Designing a nanobody against a kinesin light chain-like protein

The target was a kinesin light chain-like protein from Adineta steineri: MGYLYSNCDMTENALRCELKALELYRQTLSSEHINIANSLRNIGLDYENMNNLSEALRYFNESLSIYRANYGPEHEMVKRGEADIVRLKDKQVSLSTHEIESKKFKQ

The starting nanobody, numbered sequentially rather than by an antibody scheme, was: QVQLQESGGGLVQAGGSLRLSCAVSGITFADSRFYWYRQAPGKQRELVAIIRNDGEAFYADSAKGRFTISRDNTKNTVYLQMDNLKPEDTAVYYCNAQDGGRHYWGQGTQVTVSS

Computed backbone of the complex, before any changes:
Amino acid sequence: MGYLYSNCDMTENALRCELKALELYRQTLSSEHINIANSLRNIGLDYENMNNLSEALRYFNESLSIYRANYGPEHEMVKRGEADIVRLKDKQVSLSTHEIESKKFKQ
Amino acid sequence: QVQLQESGGGLVQAGGSLRLSCAVSGITFADSRFYWYRQAPGKQRELVAIIRNDGEAFYADSAKGRFTISRDNTKNTVYLQMDNLKPEDTAVYYCNAQDGGRHYWGQGTQVTVSS
């Protein structure tokens, strides 16, 4: 089950370990290998946990592209990837609305 | 309703072992990530271990080589096997589940390691 990268040095945060694992996967696996998509999605979750919505969305989009290359449109991983995108875009809209209201109040 | 119930804590001598369990309901367990955190008195809560939905695990430096996180998708349960326990491992241990963008916390289980 991916044990090669499960014991990454934890003096690094989980995001750093995930990025190192992704780099190694890209060097050793085909570009559309499902392990790359899984890694990208988990990096996206890490960025979302950090409130870095633009990076989270970028990684979720790349992950979804690979899931679509491997699976049909009704596959659960494609649907989950699509839900991640919707969730992140909804969060971005809510943030932008708050910024617009804040600027309007100051003017 | 999402529920996380930790168990398996207790008093143990230094060098001993404990296995913590986190029974989970109300989420899509197979697609969730799980975390173990701990909080010692007067200290901030700190991450101990992570397990991904695909079973890959990550460990804090303080836990590496001594603790093992695992999951059983058929029992909807997450485990933390803690070996070679030290007094500094004394803390309340918390299970956390991440289902998409949402995080859920258990109530915690006390681990006390005596010298």

All structures and outcomes described here were computed, and none was measured in an experiment.

The first design carried R52->F/F58->Y/Q98->R. In the nanobody's CDR2, R52 had rested against target N42 and F58 against target M10, C17 and E18, while Q98 in CDR3 had hydrogen-bonded to target N49. By the score, the variant was far inferior to the starting sequence, which remained the working design. No reliable binding arrangement was predicted, and with three contacting residues changed together, none could be singled out.

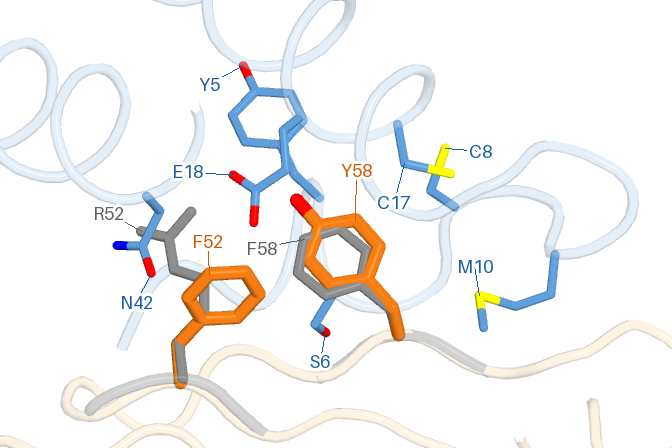
F58->Y and R52->F are overlaid on the earlier pose near target M10, E18 and N42, with old side chains gray, new ones orange and target residues blue. Dashes in these pictures mark polar contacts in a single prediction; the description keeps to bonds found in a majority of the models.

F58->L/G101->Q changed the same CDR2 ring, which lay against target M10, C17 and E18, and a CDR3 glycine that grazed target E48 and R87. This design was also far inferior, and it could not be placed on the target with confidence. Leucine may have covered the patch less well than a flat ring, or CDR3 may have needed the glycine's flexibility.

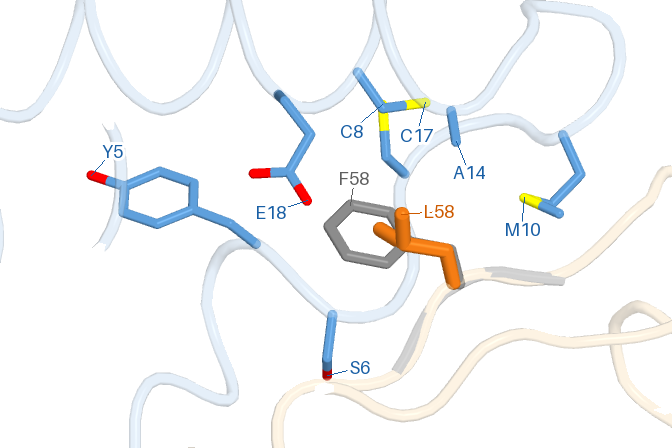
F58->L is overlaid on the earlier pose beside target M10, C17 and E18.

In A30->S/E56->S, the CDR1 alanine had made no lasting contact, and the CDR2 glutamate had only brushed target G2 and Y25. The score rated the pair inferior to the working design. The nanobody shifted on the target, S30 came just within reach of target R80, and S56 found no stable partner. Such faint contacts did not explain the decline.

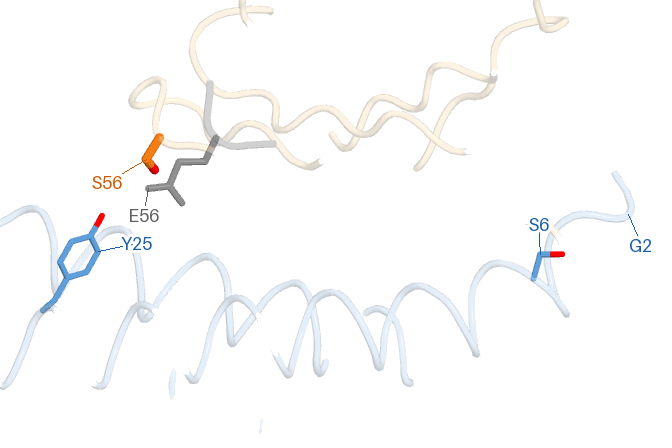
E56->S is shown with target G2, S6 and Y25.

G100->Q added a side chain in CDR3 where glycine had lightly touched target L45 and R87. The result was far inferior by the score and was set aside. No dependable pose emerged, leaving no new contacts from which to infer a cause.

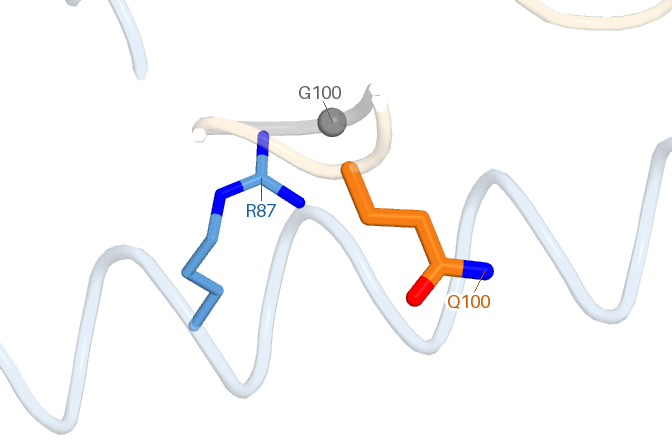
G100->Q is overlaid on the earlier pose near target R87.

T28->Y replaced a CDR1 threonine that had scarcely reached target R80. This design was superior by the score and became the working design. The tyrosine lay against target E76 and R80, probably because a long, flat side chain could span a gap that threonine could not. Elsewhere, nanobody D31 gained packing on target M77, R33 a hydrogen bond to the backbone of target N42, and N53 a hydrogen bond to that same asparagine.

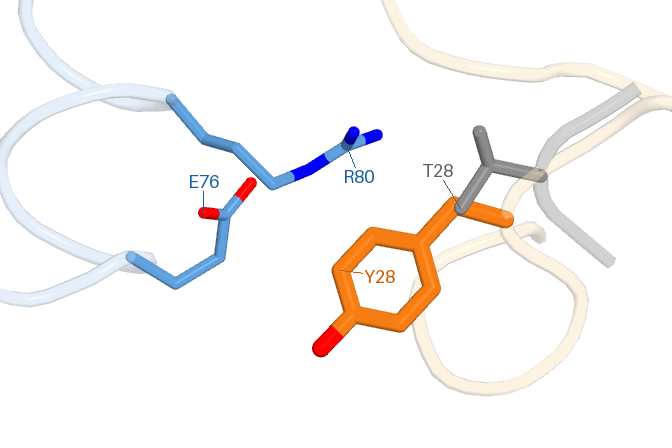
T28->Y is shown with target E76 and R80.

A57->F/Y59->M altered two CDR2 residues, an alanine with no persistent contact and a tyrosine that now only skimmed target M10. The score judged the pair superior, and both mutations were carried forward. F57 settled against target G2, while M59 lightly touched target C8 and M10. Extra nonpolar cover on the target's N-terminal segment may have helped, though neither mutation was tested alone.

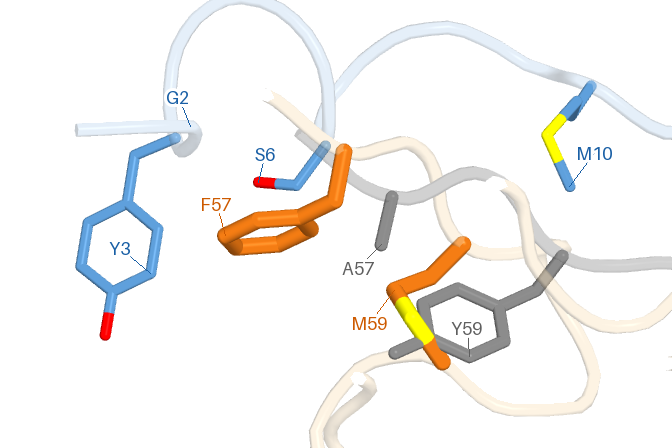
A57->F and Y59->M are shown with target G2, Y3, S6 and M10.

The next design was R33->L/I50->V. In CDR1, R33 had formed salt bridges with target E18 and D46 and hydrogen bonds with target N42, and in CDR2, I50 had leaned on target M10. The variant proved far inferior to the working design and had no credible pose. Leucine can neither pair with acids nor hydrogen-bond through its side chain, which made it the likelier cause, although the shorter valine could have contributed.

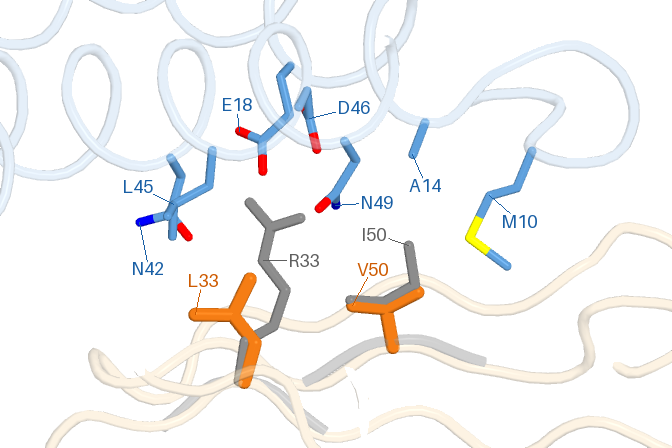
R33->L and I50->V are overlaid on the earlier pose near target M10, E18, N42 and D46.

D54->L/F58->W enlarged the CDR2 ring that lay on target Y5, M10, C17 and E18, and replaced an aspartate at the edge of target N38. By the score, the design was about level with the working design, which was retained. L54 packed against N38 and W58 moved to target N13 and A14, but nanobody I50 lost its packing on target M10, as did F57 on target G2. The gains and losses apparently cancelled.

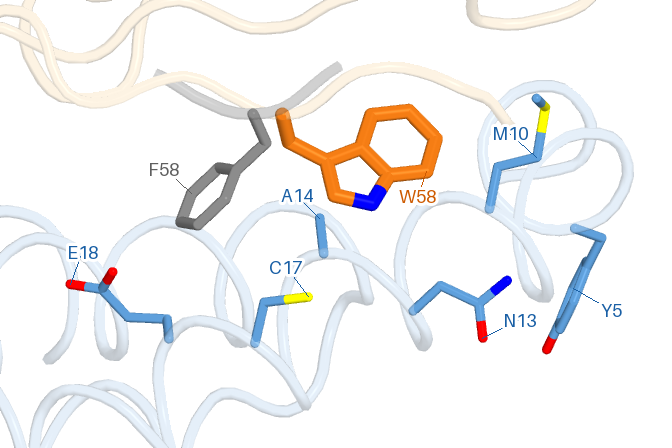
F58->W is shown with target Y5, M10, N13, A14, C17 and E18.

Y28->F/D31->L/R52->I removed polar groups from CDR1 and CDR2. Y28 had hydrogen-bonded to target E76 and packed on E76 and R80, D31 had formed salt bridges with target R41 and R80, and R52 had paired with target E18 while resting on N42. The score placed this design far below the working design. Packing persisted, with F28 on target E76, L31 on M77 and R80, and I52 on N42, but the polar bonds of all three positions vanished. Nanobody Y35 also lost its hydrogen bond to target N49, although E56 gained one to target Y25. These nonpolar replacements probably left charged target groups without adequate partners.

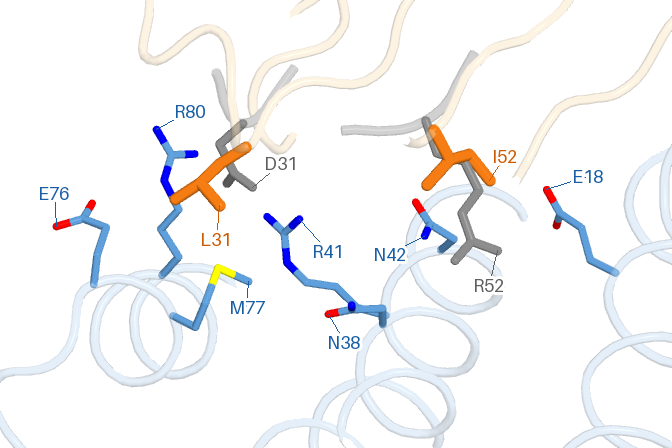
D31->L and R52->I are shown with target E18, R41, N42, M77 and R80.

D54->E lengthened by one carbon the CDR2 aspartate that had grazed target N38. It was far inferior by the score and was not kept. Yet E54 both packed against N38 and hydrogen-bonded to it. The contacts did not account for the outcome, a reminder that an added hydrogen bond need not improve a design.

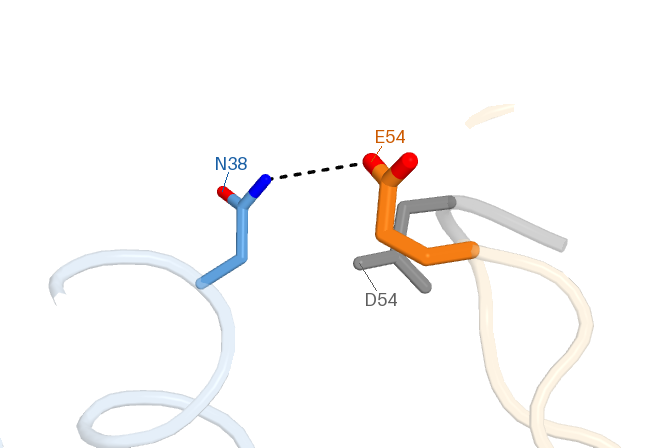
D54->E is shown with target N38.

Y28->T restored the original CDR1 threonine in place of the tyrosine that had hydrogen-bonded to target E76 and lain against E76 and R80. The reversion was inferior, so tyrosine stayed. T28 made no sustained contact, and nanobody D99 lost a salt bridge with target R80. This supported the inference that position 28 was useful when it engaged this part of the target.

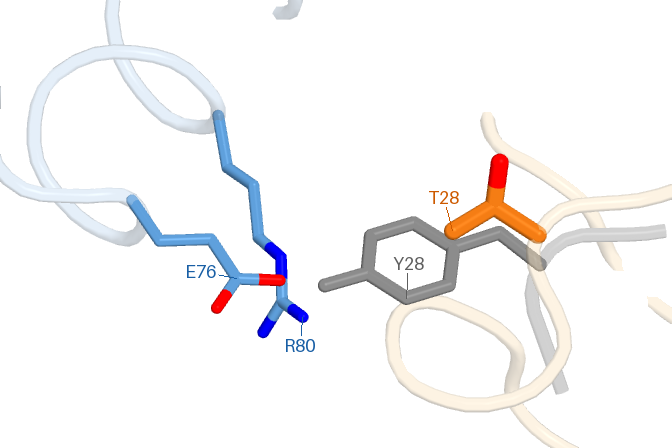
Y28->T is shown with target E76 and R80.

Y28->L/D54->R exchanged that same tyrosine, the partner of target E76 and R80, along with the aspartate bordering target N38. Against the working design, it scored as far inferior. L28 kept the packing but not the hydrogen bond, R54 packed on N38, and the pose moved. Nanobody R52 gained a salt bridge with target D46 and packing on E18, and framework L47 gained a backbone hydrogen bond to target N7. However, nanobody R33 and F58 lost their respective salt bridge and packing with target E18, and F57 lost its packing on target G2. Either mutation could have prompted this apparently costly rearrangement.

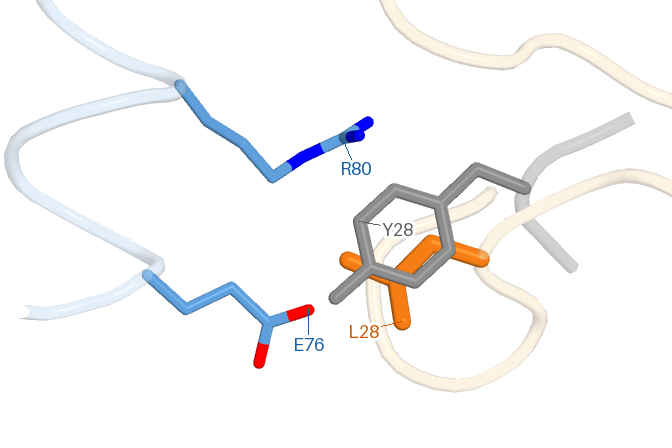
Y28->L is shown with target E76 and R80.

F58->Y, now on its own, added a hydroxyl to the CDR2 ring that contacted target Y5, M10, C17 and E18. The score was essentially unchanged, and the working design kept phenylalanine. Y58 packed on target A14, C17 and E18 and hydrogen-bonded to E18, perhaps offsetting the packing lost on Y5 and M10. This tolerance suggested that the first design had suffered mainly from its mutations at 52 or 98.

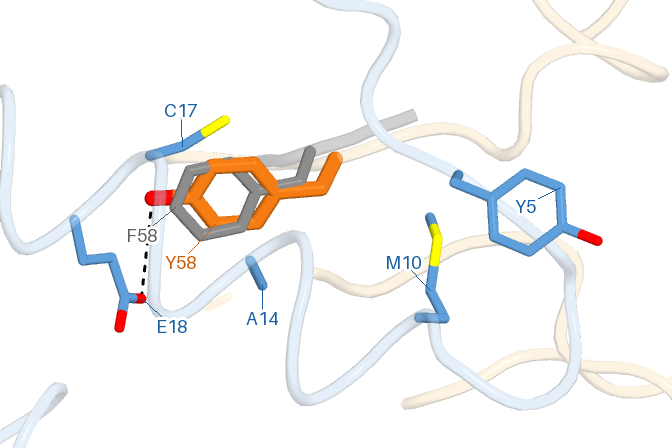
F58->Y is shown with target Y5, M10, A14, C17 and E18.

Y28->D/D31->W/G100->R changed CDR1 and CDR3 together. Y28 had engaged target E76 and R80, D31 had paired with target R41 and R80, and G100 had brushed target L45, R80 and R87. The combination was superior by the score and became the working design. W31 packed among target R41, Y67, M77 and R80, hydrogen-bonded to target D84, and made a backbone hydrogen bond with R41. D28 formed a salt bridge with R80, whereas R100 only grazed R87. Nanobody N53 gained a hydrogen bond to target R41 and Q98 packed on target L45, while D99 lost its salt bridge with R80.

Plausibly, the broad indole filled a site between helices while the acid at 28 took over charge pairing, though no mutation could be credited individually. The tolerance of R100 also argued against simple lack of room as the reason glutamine had fared poorly there.

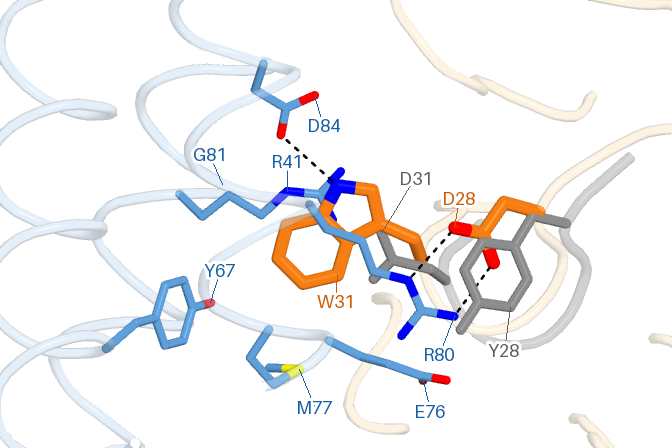
D31->W and Y28->D are shown with target R41, Y67, E76, M77, R80 and D84.

R33->G/R52->N/Q98->V shortened a residue in each CDR. R33 had contacted target E18, N42, L45 and D46, R52 had contacted target Y5, E18 and N42, and Q98 had packed on target L45 and hydrogen-bonded to N49. The design was far inferior by the score, with no trustworthy pose. Removing both arginine partners of target E18 probably dismantled much of the polar network, but the separate effects were unknown.

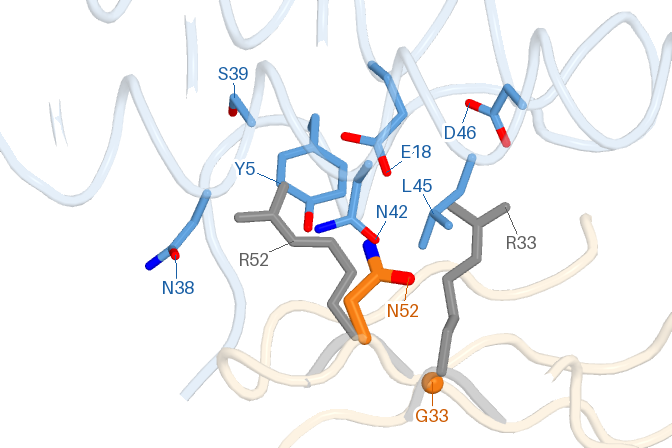
R52->N and R33->G are overlaid on the earlier pose near target Y5, E18, N42 and D46.

E56->M replaced a CDR2 glutamate that by now rested on target Y5. The score showed no real difference, and the working design stood. M56 made only a glancing contact with target Y25, while nanobody R52 gained a hydrogen bond to target S39. A negative charge at 56 therefore seemed dispensable.

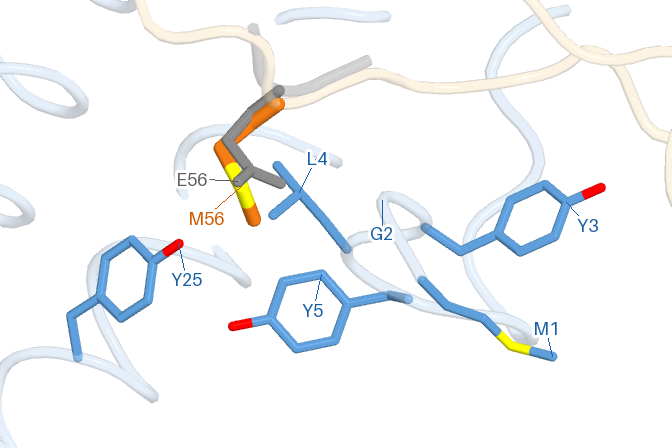
E56->M is shown with target Y5 and Y25.

R33->L alone removed the CDR1 arginine that paired with target E18 and D46, hydrogen-bonded to N42 and packed on L45. The variant was far inferior to the working design and yielded no convincing pose. This single mutation was thus enough to undo the predicted interface, most likely because leucine could not serve the acidic and polar groups around it.

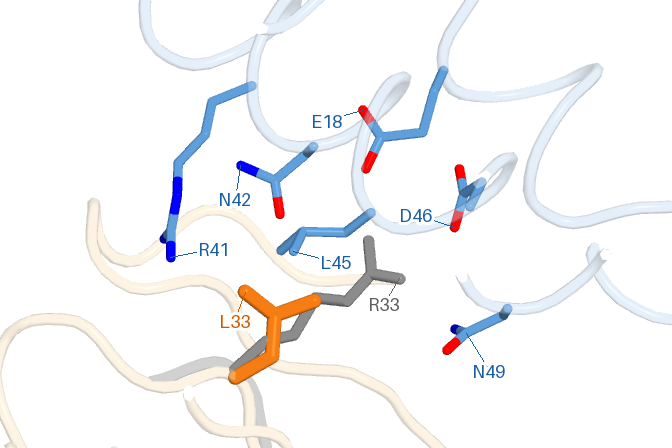
R33->L is overlaid on the earlier pose near target E18, N42, L45 and D46.

W31->D/H103->D placed aspartates in CDR1 and CDR3. W31 had contacted target R41, Y67, M77, R80 and D84, and H103 had hydrogen-bonded to target N49. By the score, the pair was far inferior and was discarded. D31 restored salt bridges with R41 and R80, but D103 had no regular partner. Nanobody R33 lost its salt bridge to target E18 and a hydrogen bond to N42, and Y35 lost its bond to N49. New contacts from nanobody K64 to the backbone of target S6 and from R100 to target R87 did not compensate. The result was consistent with an important role for tryptophan, but the loss of histidine prevented a firm conclusion.

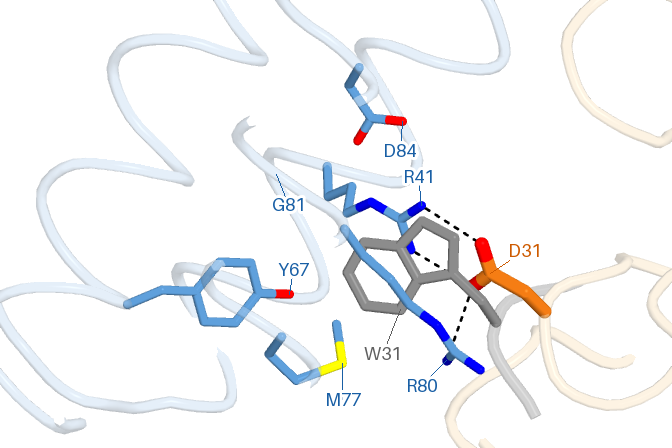
W31->D is shown with target R41, Y67, M77, R80 and D84.

The best design overall carried T28->D/D31->W/A57->F/Y59->M/G100->R relative to the start. It was far superior to the starting nanobody by the score, and its interface was predicted with confidence.

Its sequence was: QVQLQESGGGLVQAGGSLRLSCAVSGIDFAWSRFYWYRQAPGKQRELVAIIRNDGEFFMADSAKGRFTISRDNTKNTVYLQMDNLKPEDTAVYYCNAQDRGRHYWGQGTQVTVSS

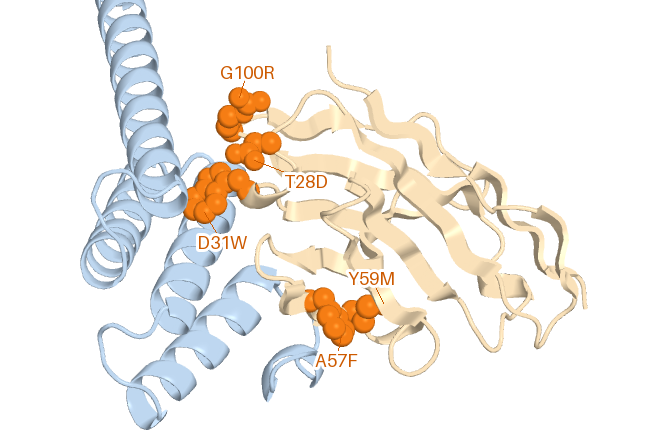
The whole final complex is shown with the target pale blue, the nanobody pale orange and the side chains that differ from the start as orange spheres.

Against this target, the predictions favored a charged center flanked by aromatic packing. The clearest requirement was arginine at nanobody position 33, facing target E18, D46 and N42. R52 also paired with target E18, and the polar side chains of Y35, Q98 and H103 met target N49, although these were never mutated singly. On one flank, the preferred combination was tryptophan at 31, among target R41, Y67, M77, R80 and D84, with aspartate at 28 facing R80. Tyrosine at 28 had also surpassed threonine. On the other flank, the predictions favored nonpolar residues at 47 and 50 against target M10 and an aromatic ring at 58, with F57 and M59 beneficial as a pair.

The predictions disfavored replacing the central arginines with uncharged residues, placing glutamate at 54 or glutamine at 100, and stripping polar groups from 28, 31 and 52 together. Extra contacts were not enough in themselves: the favored designs added packing while preserving the network around target E18, N42 and D46.